# Minibinder replacements against a DUF1217 domain-containing protein

The target was a DUF1217 domain-containing protein from Hyphomicrobiales.

Target sequence: MQPWFQDLRSPAARSGAPAGWTQDPGATTMRWRRWGLSAMAIDFGSTFATYNYYQKNSAMALKTKAAEPIVKNDIAYFRANITKVKTVDEFVGNYRLFNFAMNAFGLSEMANAKAYMKKVLNSDLSDSSSFVNKLADDKFKVFARAFSNLNPTNALTTVPATADDVVGYYLNQSIETELGQTDQGVQLALYFKRNAATIKSAYSILGDPALYKVVKTVFNLPDNMGKVDIAQQKRIVDAKLNVNDLQDPTKVNKLLQRFAAIWDATNNTAANNPILTLFNTSSSRSSVSSGAASSIIGLKYGG

Starting binder: SLSSTDLLDILPIALRKGLSNASEAESWLKSQGASDDEIQSLVILFELFMSGDDDDDEEKIDRALDRFFEKFDDDS

The predicted pose of the binder on its target:
Amino acid sequence: MQPWFQDLRSPAARSGAPAGWTQDPGATTMRWRRWGLSAMAIDFGSTFATYNYYQKNSAMALKTKAAEPIVKNDIAYFRANITKVKTVDEFVGNYRLFNFAMNAFGLSEMANAKAYMKKVLNSDLSDSSSFVNKLADDKFKVFARAFSNLNPTNALTTVPATADDVVGYYLNQSIETELGQTDQGVQLALYFKRNAATIKSAYSILGDPALYKVVKTVFNLPDNMGKVDIAQQKRIVDAKLNVNDLQDPTKVNKLLQRFAAIWDATNNTAANNPILTLFNTSSSRSSVSSGAASSIIGLKYGG
Amino acid sequence: SLSSTDLLDILPIALRKGLSNASEAESWLKSQGASDDEIQSLVILFELFMSGDDDDDEEKIDRALDRFFEKFDDDS
Repeated sequence: MQPWFQDLRSPAARSGAPAGWTQDPGATTMRWRRWGLSAMAIDFGSTFATYNYYQKNSAMALKTKAAEPIVKNDIAYFRANITKVKTVDEFVGNYRLFNFAMNAFGLSEMANAKAYMKKVLNSDLSDSSSFVNKLADDKFKVFARAFSNLNPTNALTTVPATADDVVGYYLNQSIETELGQTDQGVQLALYFKRNAATIKSAYSILGDPALYKVVKTVFNLPDNMGKVDIAQQKRIVDAKLNVNDLQDPTKVNKLLQRFAAIWDATNNTAANNPILTLFNTSSSRSSVSSGAASSIIGLKYGG
Repeated sequence: SLSSTDLLDILPIALRKGLSNASEAESWLKSQGASDDEIQSLVILFELFMSGDDDDDEEKIDRALDRFFEKFDDDS
């Protein structure tokens, strides 16, 4: 049984219940709903407090997010149609299903690289020499396993994710994106926690600006690390962080509590606004360039 | 120079950076210290992965990957 696959199927990922909150924009409570805006998440005034709330008490947040009209419609479409696709080509060719799944796994910036993702999904998961197994970023293998039923080579030997699992990941991603509009530190911490088990190599961190920002912050690495070649960046990260520790949820939580504390202390003047400065490298491009995927964003965060 | 595994891990990094064309990918790879041969092979893969969507493109991708591994795998 694969540890990362167990996390995909954990009861926490399935804790989303049908919304008991208002699903209409007309509801008046500011804590639980934003009409026409994505600010439905709770902000406790510091990254540390808000991170601890969501990593412990996410069930209400998931329920509230699931009730938003656009989110509800996207989930309904996914549930109704995911069982109708039988092949990788059908899945990737269904824009709405494929984008939903890519968002759920934090891969929305790769949505235009359909041929790459077809190669990932068509990999033989049991063959250590297959394309997906050669990749250091386990996120691609996790994605391929989640939809392994679409690949006849994998269909009899692996257990795919359920629709509930994928919906849970989609809701978590949506909450993280919304929180990042007012508190980037919370978005970064929650995203890192959810993806920590997929980090097999420092290259996984270097390739994901959100993961990299967490590591740079915790270890006080300069923001201009990108001017150093990638092999040297890997050596620097390896010197500061044992990536094997990221398989231990207790060590990850301690790292992220330290991250959140440092973030609160160093971003107090910019903490309520810094996402525009740091992620908005003058040109958030995920939506501007339809053929290019920015790093992991539903929001504009550039390096 | 970079190993075939390192080169393979760099490709999704390039795809995620929002690079929109071969020229941007080439420039970025040069900044990472890739050799001319490494850049040539990776830019071919980058373009195929960015635009490929049909059976002909899948075959082209498989051939390009085969040539990539044949050229850069270290079996010595």

All structures, and all judgments of whether a change strengthened, weakened or maintained binding, were computed rather than measured.

## 1. Mutant F49D

F49D sent predicted binding sharply downward from the starting design, which remained the reference. Phe49, in binder helix 3, had rested against target Ala115, Tyr116 and Phe131, whereas the mutant could not be placed with confidence. A short, charged aspartate probably could not cover this largely nonpolar patch.

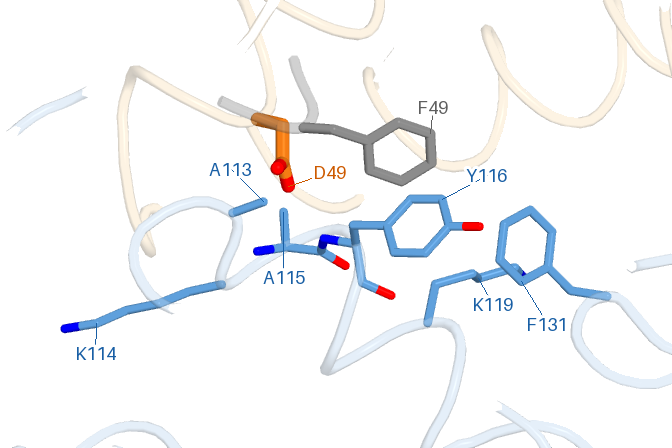
F49D overlaid on the earlier pose, with the old side chain gray, the new one orange and target residues, including Ala115, Tyr116 and Phe131, blue. Dashes in these pictures mark polar contacts in a single prediction; a bond that most other predictions lack is treated as absent in the text.

## 2. Mutant L2F, I39V, F69Y

L2F, I39V and F69Y together were a winner for predicted binding and became the reference. Near the binder's N-terminus, Leu2 had only grazed target Ala231, while the larger Phe2 packed against it, plausibly burying more surface. Binder position 39 had no stable contact either way, and Tyr69 lay against target Lys134 as Phe69 had.

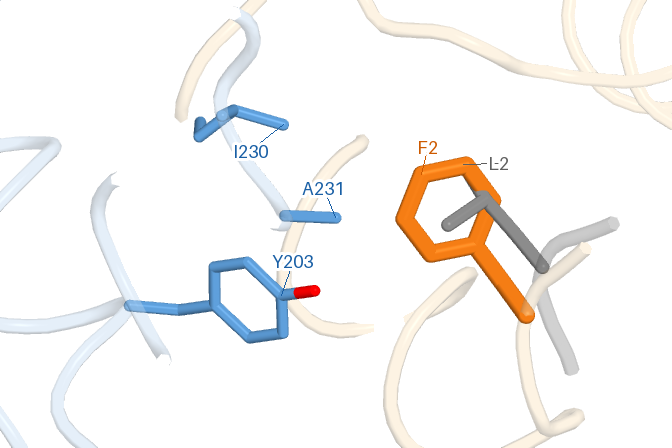
L2F beside target Tyr203, Ile230 and Ala231.

## 3. Mutant L8H, D9E, D55E

L8H, D9E and D55E seemed to hurt modelled binding badly and were dropped. In binder helix 1, His8 still met target Lys134, but Glu9 lacked the hydrogen bond Asp9 had made to the backbone of target Ala136. The longer side chain may have overshot that partner, though making position 8 polar could also have mattered. Binder position 55 stayed unengaged.

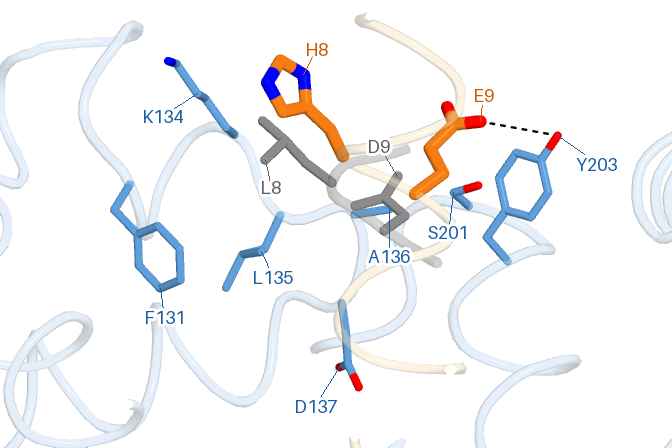
D9E and L8H near target Lys134, Ala136 and Tyr203.

## 4. Mutant R16Y, I61M, D73E

With R16Y, I61M and D73E, the predicted grip was far looser than before, and the reference stood. No reliable pose emerged. Binder Arg16, in helix 1, had leaned on target Met110, while Ile61 only brushed target Ala115 and Asp73 had no lasting contact. Losing a positive charge near target Glu109 and Asp208 was a plausible cause, but was not tested alone.

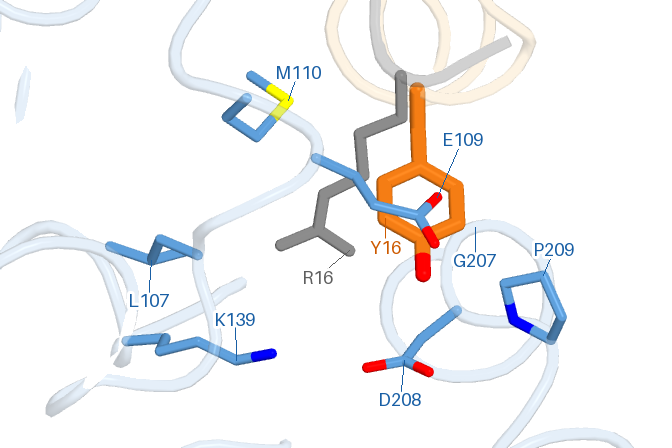
R16Y among target Glu109, Met110, Lys139 and Asp208.

## 5. Mutant G18H, L65S

G18H and L65S, when placed in the reference, shifted predicted binding very unfavorably and were discarded. Leu65, in binder helix 4, had packed against target Lys119 and Phe131, and the mutant had no dependable pose. A small, polar serine probably suited that surface poorly. Binder Gly18 had no steady contact, but replacing it might have strained its loop.

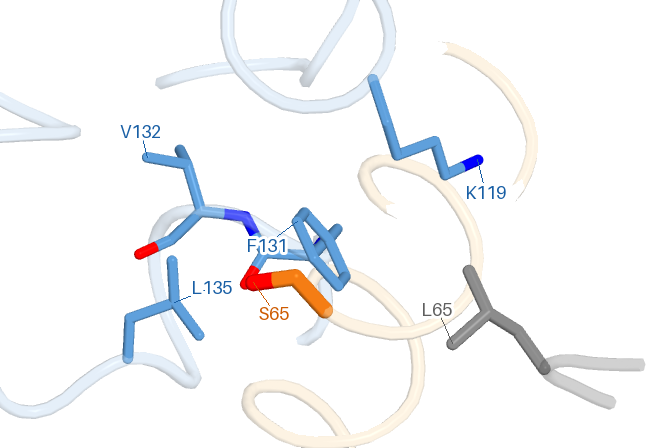
L65S overlaid on the earlier pose, near target Lys119 and Phe131.

## 6. Mutant D6E

For D6E, the direction of predicted binding was upward, and the mutant became the reference. Asp6, in binder helix 1, had packed against target Tyr203. Glu6 kept that contact and added a hydrogen bond to the same residue. The extra methylene apparently supplied the reach without changing the charge.

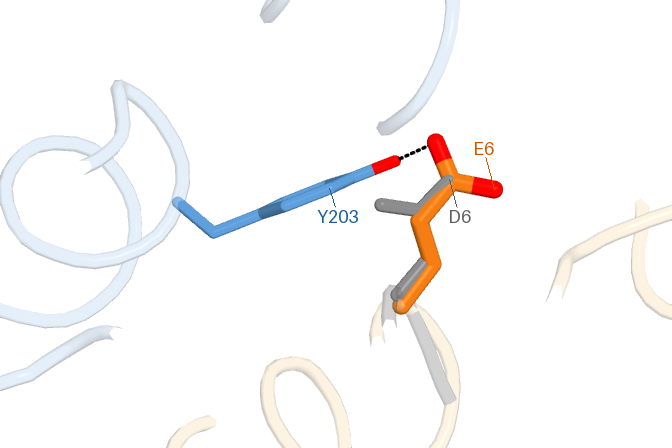
D6E beside target Tyr203.

## 7. Mutant D9E, L11M, F49I

D9E, L11M and F49I made a heavy loser for predicted binding and were not kept. The mutant's placement was uncertain. In the reference, binder Asp9 had bonded to the backbone of target Ala136, Leu11 had skimmed target Tyr116, and Phe49 had covered target Ala115, Tyr116, Lys119 and Phe131. Branched isoleucine may have been a poor substitute for a flat ring, although D9E had also appeared in an earlier loss.

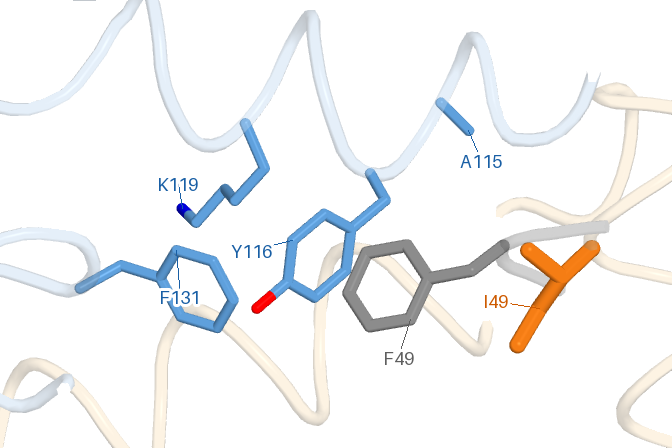
F49I overlaid on the earlier pose, with target Ala115, Tyr116, Lys119 and Phe131.

## 8. Mutant Q32Y, M50A, D55H

Q32Y, M50A and D55H appeared to weaken computed binding greatly, leaving the reference unchanged. Gln32, in binder helix 2, had packed against target Ile230 and hydrogen-bonded to its backbone, but Tyr32 made no stable contact. Trimming binder Met50 removed its packing with target Ala113, and His55 only grazed target Asp89. The lost contacts probably outweighed any relief of repulsion between that aspartate and binder Asp55.

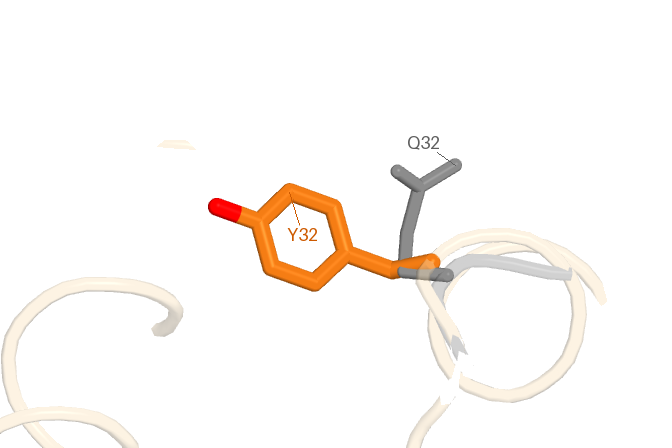
Q32Y with the old binder overlaid on the new pose and no target residue close enough to draw.

## 9. Mutant F2Y, L15M, Q32K

The F2Y, L15M and Q32K mutant had a looser predicted grip than the reference and was set aside. Binder Tyr2 gained a hydrogen bond to the backbone of target Ala231, and Lys32 bonded to the backbone at target Gly226 and Ile230. Binder Met15 kept target Met110 and Tyr116 but lost Ala113. These mixed changes did not clearly explain the decline.

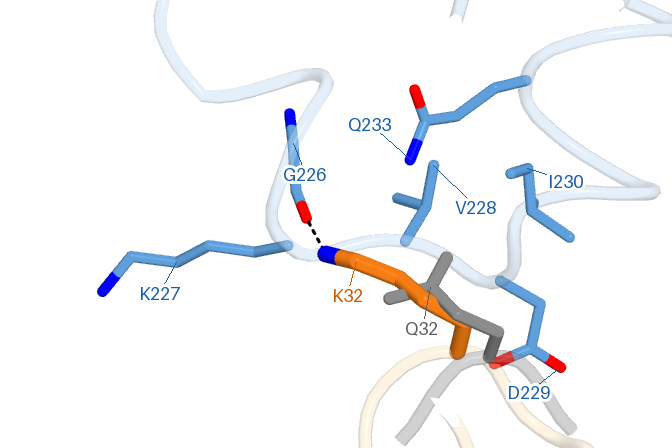
Q32K near target Gly226, Ile230 and Gln233.

## 10. Mutant P12S, D74F

P12S and D74F, once placed in the reference, shifted predicted binding favorably and were carried forward. Binder Ser12 retained proline's contact with target Phe140 but not Tyr116, and position 74 stayed unengaged. Elsewhere, binder Leu8 reached target Phe131, and Gln32 gained hydrogen bonds to the backbone of target Gly226 and Ile230. Removing a proline may have let helix 1 settle better, though neither replacement was tried alone.

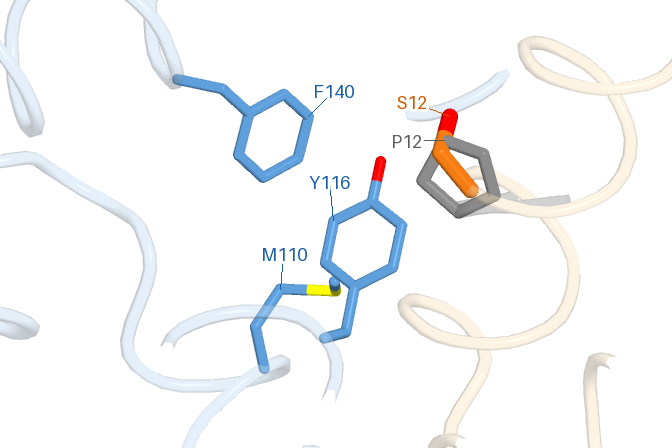
P12S beside target Met110, Tyr116 and Phe140.

## 11. Mutant T5L, I13V, Q32K

T5L, I13V and Q32K moved predicted binding downward, so the reference stayed. The pose shifted, with binder Leu5 meeting target Ala136 and position 13 leaving target Leu206 and Gly207 for Ile297 and Tyr301. Binder Lys32 bonded to the backbone of target Tyr301 in place of glutamine's partners Gly226, Ile230 and Gln233. Binder Phe2 also lost its packing and Glu6 its hydrogen bond, which the new contacts apparently did not offset.

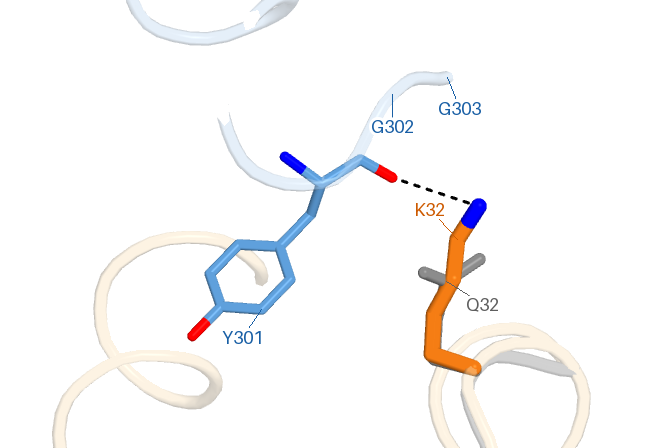
Q32K with the old binder overlaid on the new pose, near target Tyr301, Gly302 and Gly303.

## 12. Mutant L8N, F49L

L8N with F49L was a loser for predicted binding by a wide margin and was dropped. Binder Leu8 had packed against target Phe131 and Lys134, whereas Asn8 merely brushed Lys134 and Leu135. Binder Leu49 kept target Ala115 and Tyr116 but lost Lys119 and Phe131, and Gln32 shed hydrogen bonds. Both replacements withdrew nonpolar contact from target Phe131, a likely reason for the fall.

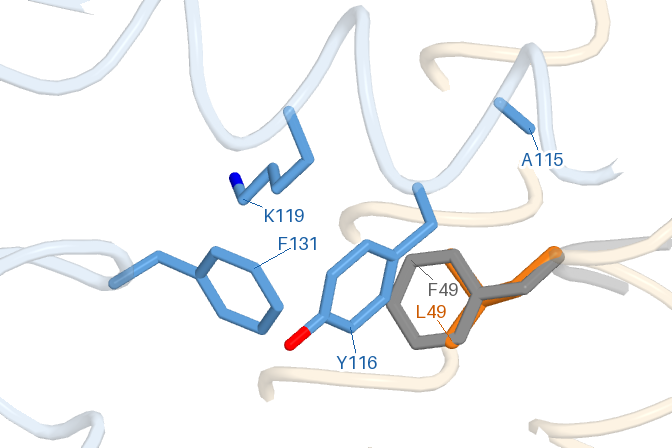
F49L with target Ala115, Tyr116, Lys119 and Phe131.

## 13. Mutant Y69F

Y69F seemed binding-neutral in the prediction, and the reference kept Tyr69. Either ring at this site in binder helix 4 lay against target Lys134, so the hydroxyl appeared dispensable. This suggested that the gain in mutant 2 owed little to F69Y.

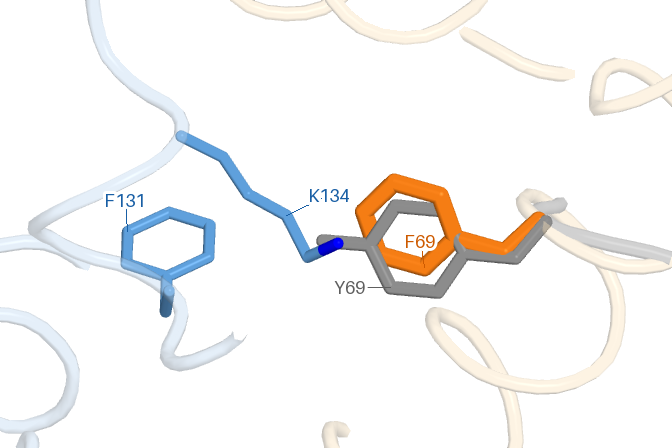
Y69F beside target Phe131 and Lys134.

## 14. Mutant L65A

The L65A mutant's modelled grip was far looser than before, so Leu65 stayed. Binder Ala65 lost target Phe131 and scarcely reached Lys119, while Gln32 lost hydrogen bonds to target Gly226, Ile230 and Gln233. Together with the serine mutant, this suggested that leucine's nonpolar bulk helped seat the whole binder.

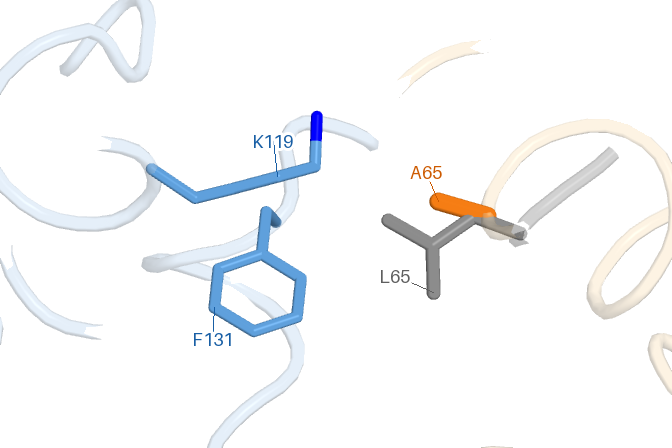
L65A beside target Lys119 and Phe131.

## 15. Mutant E47D, D53E

E47D and D53E, when placed in the reference, left predicted binding about where it was and were not adopted. Binder position 47 had no stable contact in either form, and loop position 53 gave up only a glancing touch on target Lys114. Keeping the same charges at peripheral sites probably changed little.

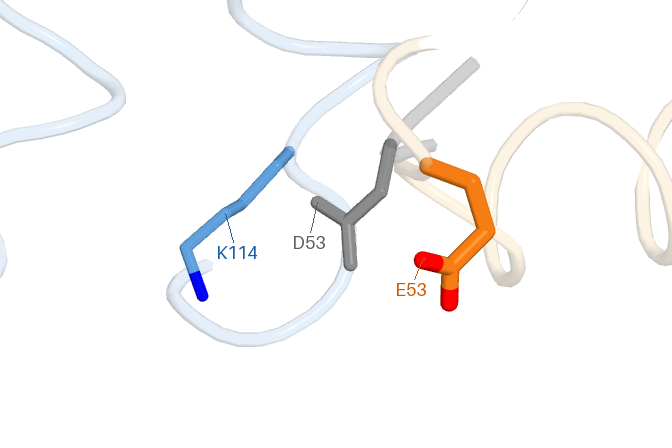
D53E near target Lys114.

## 16. Mutant T5L, S51N, D57T

T5L, S51N and D57T took predicted binding upward and were kept. In binder helix 1, Leu5 packed against target Lys134, which Thr5 had only grazed, perhaps by covering the lysine's hydrocarbon stem. Binder Asn51 made no steady contact, and Thr57 lightly touched target Ala115. Credit could not be assigned, and T5L had also been part of the decline in mutant 11.

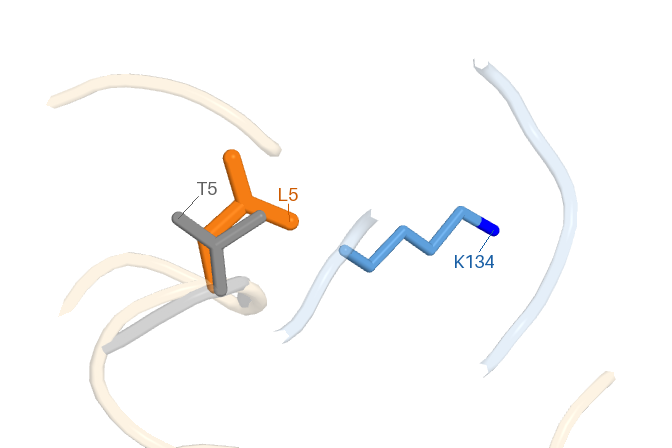
T5L beside target Lys134.

## The final design

Mutant 16 was the best design, with a confidently modelled interface and far better predicted binding than the start. It carried L2F, T5L, D6E, P12S, I39V, S51N, D57T, F69Y and D74F.

Final binder: SFSSLELLDILSIALRKGLSNASEAESWLKSQGASDDEVQSLVILFELFMNGDDDDTEEKIDRALDRFYEKFDFDS

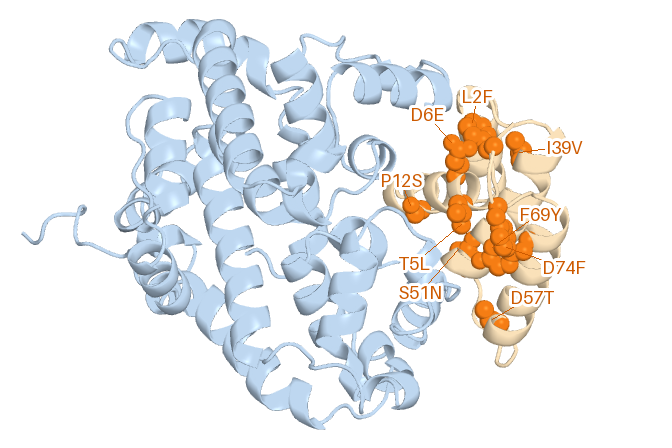
The final complex, with the target pale blue, the binder pale orange and side chains that differ from the start as orange spheres.

## What the target wanted

The predictions most clearly favored large nonpolar side chains around target Tyr116, Lys119 and Phe131, namely phenylalanine at binder position 49 and leucine at 65. Binder Leu5, Leu8 and either phenylalanine or tyrosine at 69 covered target Lys134, while binder Phe2 covered target Ile230 and Ala231.

Polar contacts appeared to depend on reach. Glutamate was favored over aspartate at binder position 6, facing target Tyr203. On the weaker evidence of combined replacements, the predictions also favored keeping binder Asp9 for the backbone of target Ala136, Gln32 for the backbone around target Ile230, and Arg16, which ended with salt bridges to target Glu109, Asp137 and Asp208.

The changes to avoid, by these predictions, were smaller or polar side chains at binder positions 49 and 65 and, less certainly, polar ones at 8, glutamate at 9, and tyrosine or lysine at 32.